The target is a PD(D/E)XK endonuclease domain-containing protein from Erythrobacteraceae.

Target sequence: MRSSTREKILEHRFLAEVASELWRRQAFDFSIARGEVDDGGYDVIIEVGKVVRHIQLKAKHVKGRTTRYGIQIALTERTSGCVIVMVHDPKTLLIDRFHFLGGGPGKPLGELGDQPVKHTKGDADGVKAVRPGLRSVPLSKFTLVDDVSQLVEHLFGDETNRVALEHI

Starting minibinder sequence: GVLRRNDDGTYTISVIVEDDKGIEVKTITAKGKTRDEAVTKAFMKAFEWMDKNKHKDNLREVIIRNTAEEDQ

Predicted structure:
């Protein structure tokens, strides 16, 4: 399986798991949008009630050793942008856990620091150019999130509870 | 989108894919042994369909906007 195909399947699984959790909570007033504009800094948009999340997705193998991620700076300009690292089994593409970087629901992603990201492959002369729209952010700044239920709490908070409690 | 429990105990769900103007362009239906399986299958199918049709640059939504509850 090609890497780009694997990443698409992983994204689909992530979105389906979030949707399924929202259904379990009876938080039915939501939408999921794809249709990326490259300068936006995000892969997907999920809206639940009044909270809109612009999400940049990253992948990590369960046994992977990656400790830093290149994050698009444009994401900091979104009302409630965030980054989610999907820790997954590369054989099954099942998601084991997440790392979350973002503010609370409705709060923007903070500053990403000044650590630059360089291209992984040099040009014809072997020189690695800086990728100016990215910042390298250590995984230690992310919050470990055990499952999709906890992730939905981080993303949307009380918006997932308001629908469930509306008419009891 | 409507989730329905079938007579044989399985579940059927339909989800709607809309363009960026809110116009329905596709309805995806899936069946599962459990609620979670049916919902997961439906969304997986919807996203797969969207990827196959992504040449329509404005196609960006899978929308569940109503109180799409289990049909009791």
């Amino acid at each position: 399986m090609r890497s780009s195909t694997r990443e698409k399947i992983l994204e689909h699984r992530f979105l389906a798991e979030v949707a399924s959790e929202l259904w379990r909570r009876q938080a039915f007033d939501f939408s999921i949008a794809r249709g990326e504009v490259d300068d936006g800094g995000y892969d997907v948009i999920i809206e639940v009630g009044k909270v809109v999340r612009h999400i940049q997705l990253k992948a990590k193998h369960v046994k992977g050793r990656t400790t830093r991620y290149g994050i698009q700076i444009a994401l900091t300009e979104r009302t409630s942008g965030c980054v989610i690292v999907m820790v997954h089994d590369p054989k099954t593409l099942l998601i084991d856990r997440f790392h979350f970087l973002g503010g609370g629901p409705g709060k923007p992603l903070g500053e990403l620091g000044d650590q630059p990201v360089k291209h992984t492959k040099g040009d014809a002369d072997g020189v690695k150019a800086v990728r100016p729209g990215l910042r390298s952010v250590p995984l230690s700044k992310f919050t470990l999130v055990d499952d999709v239920s906890q992730l939905v709490e981080h993303l949307f908070g009380d918006e997932t509870n308001r629908v469930a409690l509306e008419h009891i | 989108g409507v989730l329905r429990r079938n007579d044989d105990g399985t579940y059927t769900i339909s989800v709607i894919v809309e363009d960026d103007k809110g116009i329905e362009v596709k309805t995806i239906t899936a069946k599962g042994k459990t609620r979670d399986e049916a919902v997961t299958k439906a969304f997986m199918k919807a996203f797969e369909w969207m990827d196959k049709n992504k040449h329509k640059d404005n196609l960006r939504e899978v929308i569940i906007r109503n109180t799409a509850e289990e049909d009791q």

All structures and binding effects described here are computed predictions, not experimental findings.

The first mutant changes the binder's I to V at position 13 and A to V at position 68, and is computed to be neutral. V13 rests on the target's W23 as the isoleucine does, while loop residue 68 loses its hold on that ring. The binder's D51 gains contact with the target's K8, so small gains and losses may cancel. The starting design remains the reference, the best design so far and the basis of each new mutant.

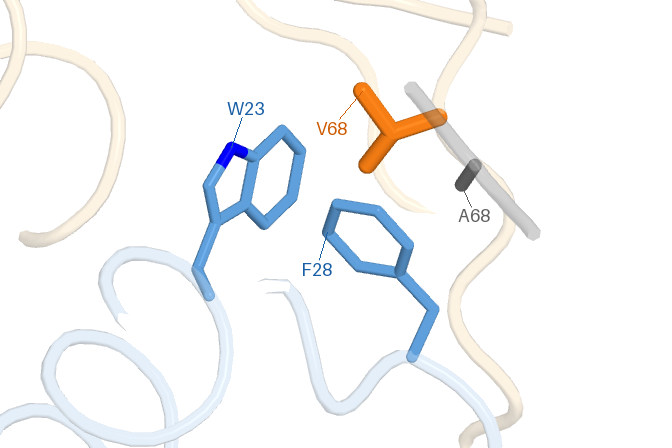
A to V at binder position 68 near the target's W23 and F28, with the old side chain gray, the new one orange and target residues blue. In every panel, a dashed line is a polar contact in that particular model; the description keeps to bonds found in a majority of the models.

Combining F to Y at position 47 with R to K at position 65 is computed to be strongly unfavorable. In the reference, F47 on the binder's helix lies against the target's H12, L15 and I32, while R65 on its fourth strand only grazes the target. A hydroxyl may suit that largely nonpolar pocket poorly, but the mutant cannot be placed reliably and neither mutation can be singled out. Both are dropped.

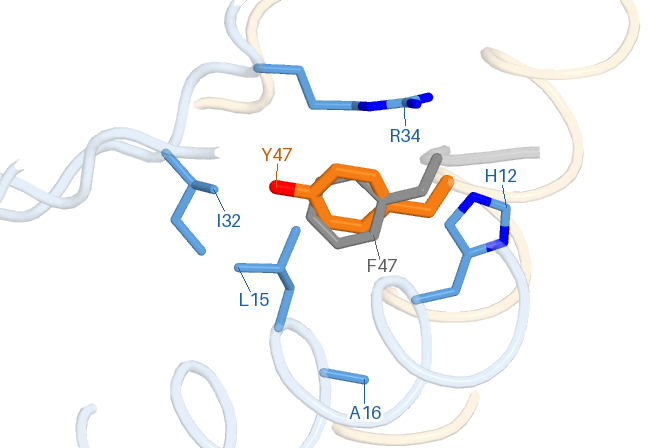
F to Y at position 47, with the target's H12, L15, A16, I32 and R34.

E to A at position 48 is computed to make no real difference. Both side chains only brush the target's H12, suggesting that this glutamate contributes little to the interface. The reference keeps E48.

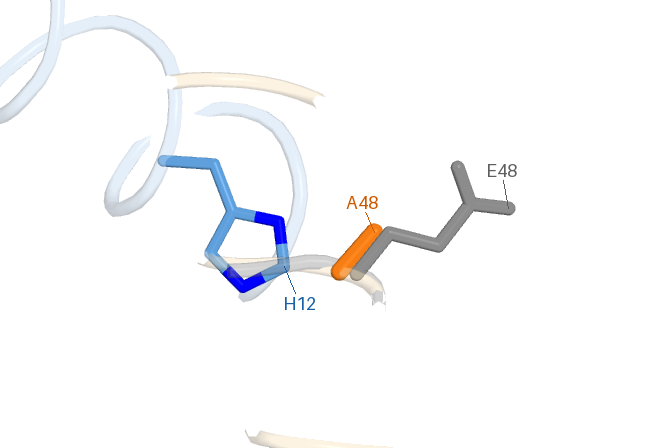
E to A at position 48, beside the target's H12.

The next mutant, V to A at position 39 with I to H at position 64, is computed to be unfavorable and is set aside. V39 ordinarily covers the target's S20 and W23, and I64 lies lightly against the target's F30 and S31. Less nonpolar bulk on the helix or a polar ring on the strand could be responsible, but the mutant's position is too uncertain to tell.

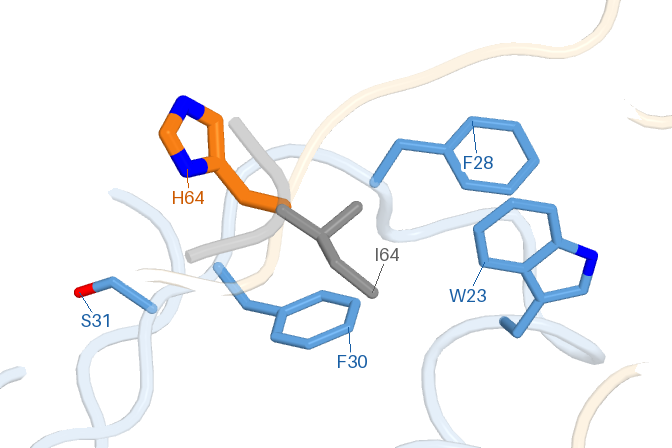
I to H at position 64, with the target's W23, F28, F30 and S31.

D to Q at position 51 together with I to T at position 64 is computed to be unfavorable. D51 makes a hydrogen bond to the target's H12 and a salt bridge with its R34, and neutral glutamine cannot supply that charge pairing. However, position 64 also becomes more polar, and no dependable arrangement of the complex emerges to separate the effects. The reference stands.

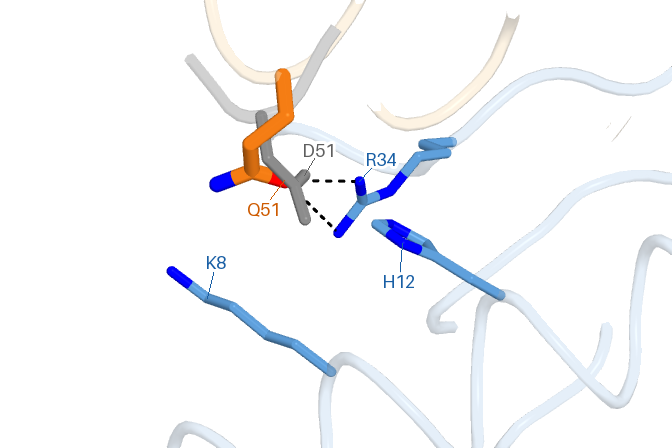
D to Q at position 51, with the target's K8, H12 and R34.

For T to I at position 40, the effect is computed to be favorable. Threonine scarcely reaches the target's A16 and S20, whereas isoleucine settles against both and against E17. The larger, nonpolar side chain probably fills a gap between the binder's helix and the target's. This mutant becomes the reference.

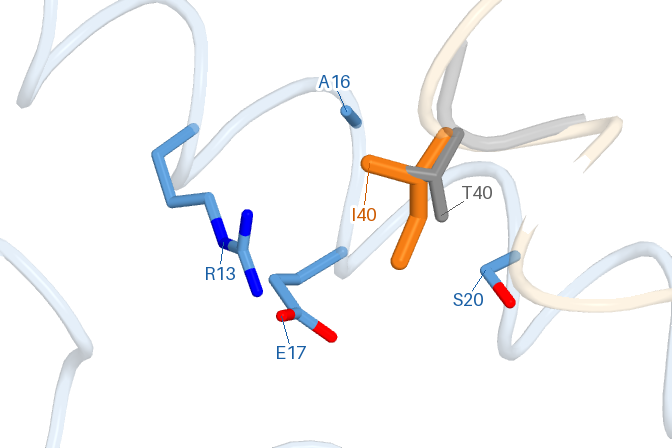
T to I at position 40, facing the target's R13, A16, E17 and S20.

Pairing I to M at position 13 with V to T at position 62 is computed to be favorable, and both are carried forward. Methionine keeps the contact with the target's W23, while the faint contacts of residue 62 move from the target's I32 and A33 to A33 and R34. These modest differences neither explain the gain nor show which mutation provides it.

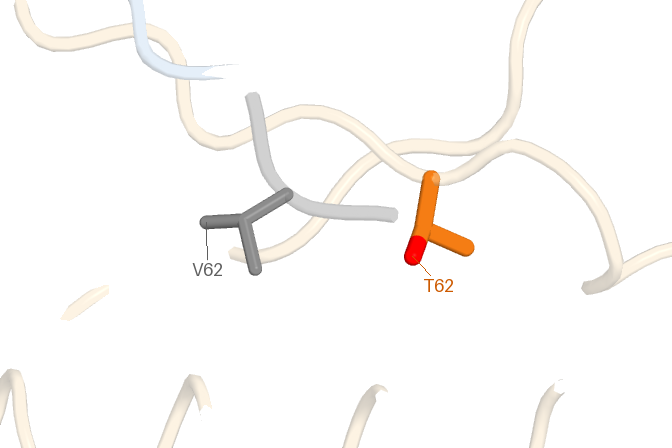
V to T at position 62, with the old binder laid onto the new pose and no target residue near enough to draw.

N to I at position 66 is computed to be highly unfavorable and is discarded. The asparagine lies against the target's W23 and F30, hydrogen-bonds to W23 and the backbone of F28, and pairs its own backbone with that of F30. Isoleucine retains only glancing contacts with the target's F30, S31 and I32, and the binder's D36 no longer rests on the target's R24. The amide side chain appears to anchor this end of the strand.

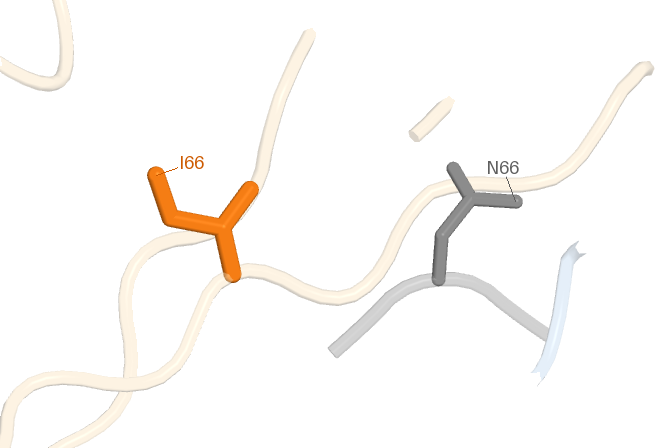
N to I at position 66, with the old binder superposed on the new pose and no target residue within drawing range.

The mutation D to E at position 51 is computed to be favorable. Glutamate gives up the hydrogen bond to the target's H12 but keeps the salt bridge with R34, adds one with K8, and lies against K8 and H12. The binder's M44 also firms up its contact with the target's H12 and A16. An extra methylene plausibly lets the negative charge reach both basic residues. E51 enters the reference.

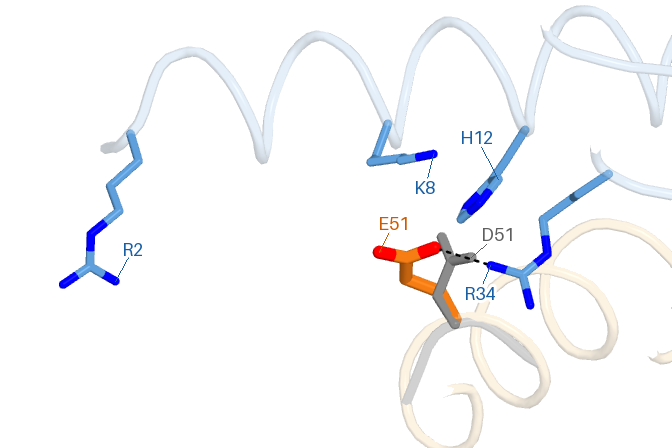
D to E at position 51, among the target's R2, K8, H12 and R34.

With R to L at position 65, the mutant is computed to be unfavorable. In the current reference, the arginine lies across the target's S31, whereas leucine only skims F30 and S31. The shorter, branched side chain may cover this part of the target's strand less well, and R65 stays.

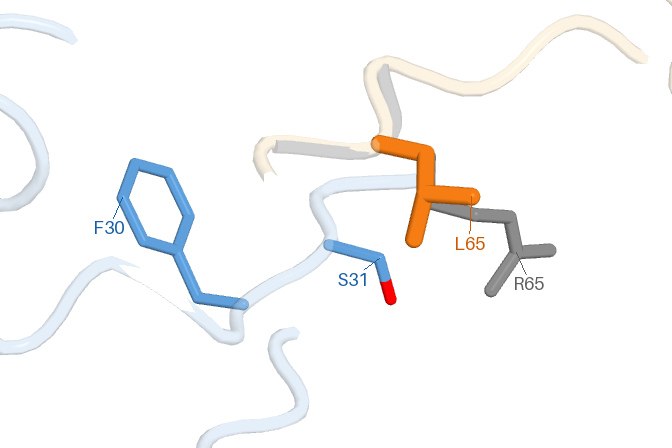
R to L at position 65, near the target's F30 and S31.

E to L at position 61 is computed to be markedly unfavorable. The glutamate sits loosely by the target's E36, but in the mutant the binder shifts and L61 pairs its backbone with the target's I32. The binder's R60 gains bonds to the target's S31 and E47, while its D36 and I63 lose their packing on the target's R24 and A33, respectively. Leucine seems to promote a different alignment of the strands, and it is not retained.

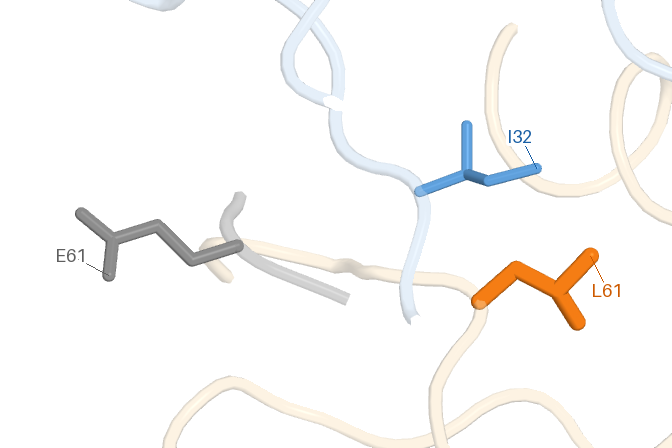
E to L at position 61 near the target's I32, with the old binder laid onto the new pose.

A mutant carrying I to G at position 63 and T to D at position 67 is computed to be about neutral. Glycine gives up the isoleucine's packing on the target's S31 and A33, and residue 67 remains only marginally in touch with the target's F28. The binder's R65 trades its contact with the target's S31 for a salt bridge with D29, which may offset the loss. The reference is unchanged.

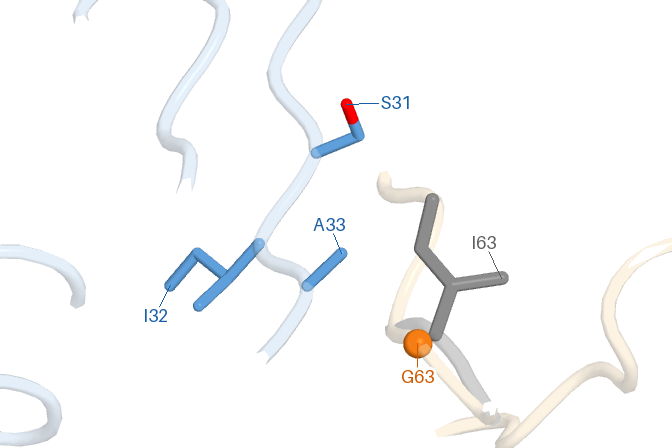
I to G at position 63, opposite the target's S31, I32 and A33.

G to F at position 1 combined with I to W at position 63 is computed to be strongly unfavorable. F1 newly reaches the target's W23 and F30, and W63 extends beyond the target's S31 and A33 to I45 and E47. Yet the binder's N66 loses both its hydrogen bond and its packing with the target's W23. Either large ring may disturb the existing fit, and neither is kept.

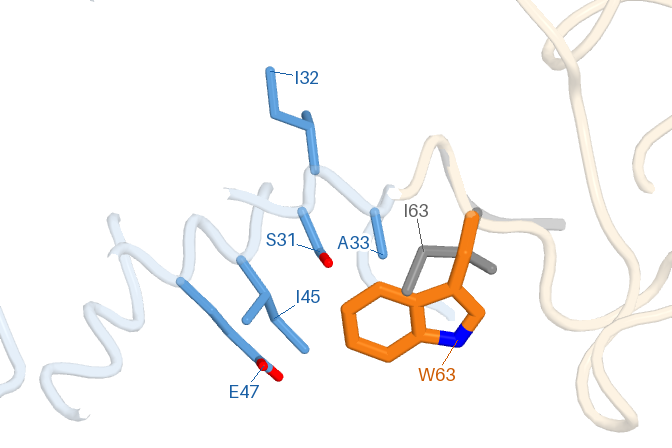
I to W at position 63, with the target's S31, I32, A33, I45 and E47.

Changing I to K at position 64 is computed to be very unfavorable, so the isoleucine stays. I64 shares a backbone hydrogen bond with the target's I32, whereas lysine merely grazes F30. The neighboring binder residues I63, R65 and N66 all lose contacts too. A nonpolar side chain may be needed to seat this strand, which would also fit the earlier mutants containing histidine or threonine here.

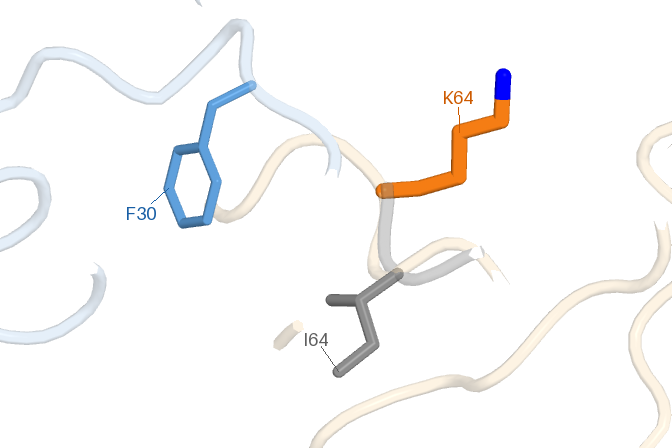
I to K at position 64 near the target's F30, with the old binder overlaid on the new pose.

The effect of N to F at position 66 is computed to be severely unfavorable. Phenylalanine preserves the backbone pairing and packing with the target's F30, but loses contact with W23 and the hydrogen bond to the backbone of F28. As with isoleucine, nonpolar bulk apparently cannot replace the amide, even among aromatic neighbors. N66 remains.

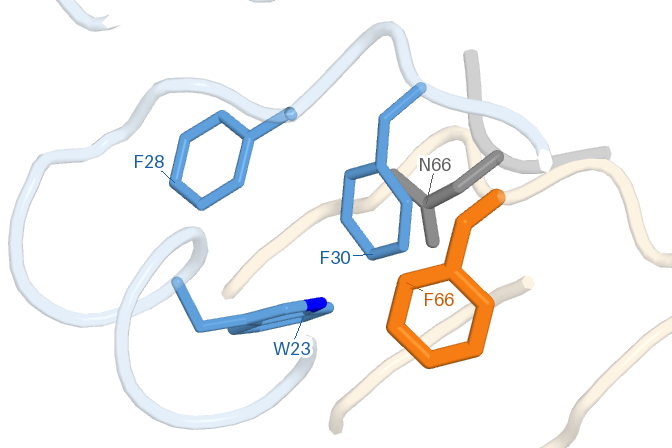
N to F at position 66, with the target's W23, F28 and F30.

R to W at position 35 is computed to be strongly unfavorable and is not adopted. The arginine has no lasting contact with the target, while tryptophan lies against the target's W23 and R24. The adjacent binder residue D36 loses its packing on R24, so the ring may be displacing a more useful interaction.

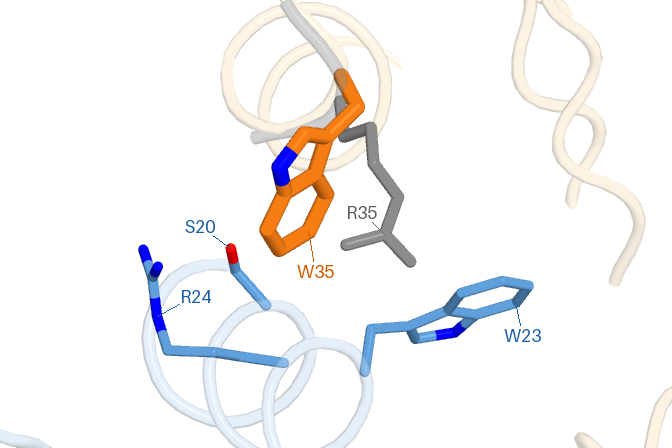
R to W at position 35, with the target's S20, W23 and R24.

F to Y at position 43 with E to V at position 61 is computed to be favorable and gives a new reference. Tyrosine keeps the phenylalanine's contacts with the target's A16, A19 and F30, and adds packing and a hydrogen bond with W23, which no longer bonds to the binder's N66. V61 lies lightly along the target's R34, G35 and E36, without the shift seen with leucine. The binder's R60 gains backbone pairing with the target's E36, and its M50 meets the target's R34, although the salt bridge from E51 to R34 is lost. Either mutation, or both, could account for the gain.

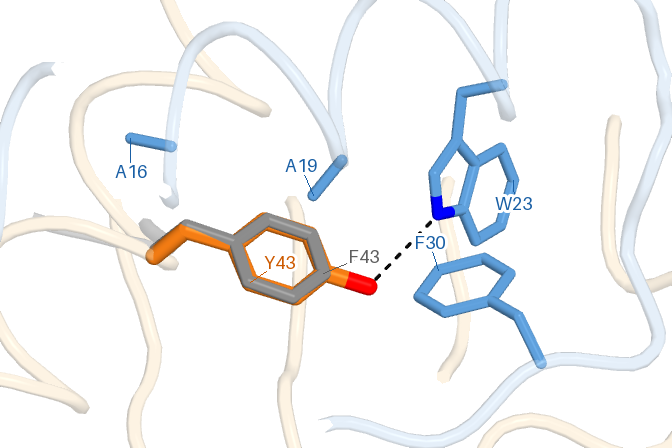
F to Y at position 43, with the target's A16, A19, W23 and F30.

This mutant is the best design overall and is computed to be far more favorable than the start, with a confidently modelled interface. It carries M13, I40, Y43, E51, V61 and T62.

Final sequence: GVLRRNDDGTYTMSVIVEDDKGIEVKTITAKGKTRDEAVIKAYMKAFEWMEKNKHKDNLRVTIIRNTAEEDQ

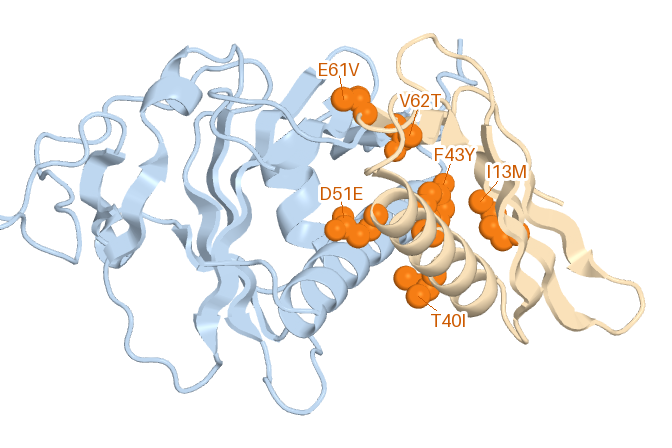
The final complex, with the target pale blue, the binder pale orange and side chains that differ from the start as orange spheres.

Against this target, the predictions favor a binder helix with nonpolar V39, I40 and M44 and aromatic Y43 and F47, covering the target's helix from H12 to W23 and the neighboring F30 and I32. The binder's L3 and M13 further enclose the target's W23. Acidic side chains flank this core, with the binder's D36 facing the target's R24 and the longer E51 reaching the target's K8.

The predictions also favor a binder strand paired with the target's backbone from F30 to E36, with nonpolar isoleucine at position 64, arginine at 65 and a hydrogen-bonding asparagine at 66. They disfavor hydrophobic replacements for N66, lysine at 64, leucine at 61 or 65, and tryptophan at 35, as well as large rings introduced together at 1 and 63. Added bulk is predicted to help where it fills a gap, as at position 40, and to hurt where it disrupts contacts already in place.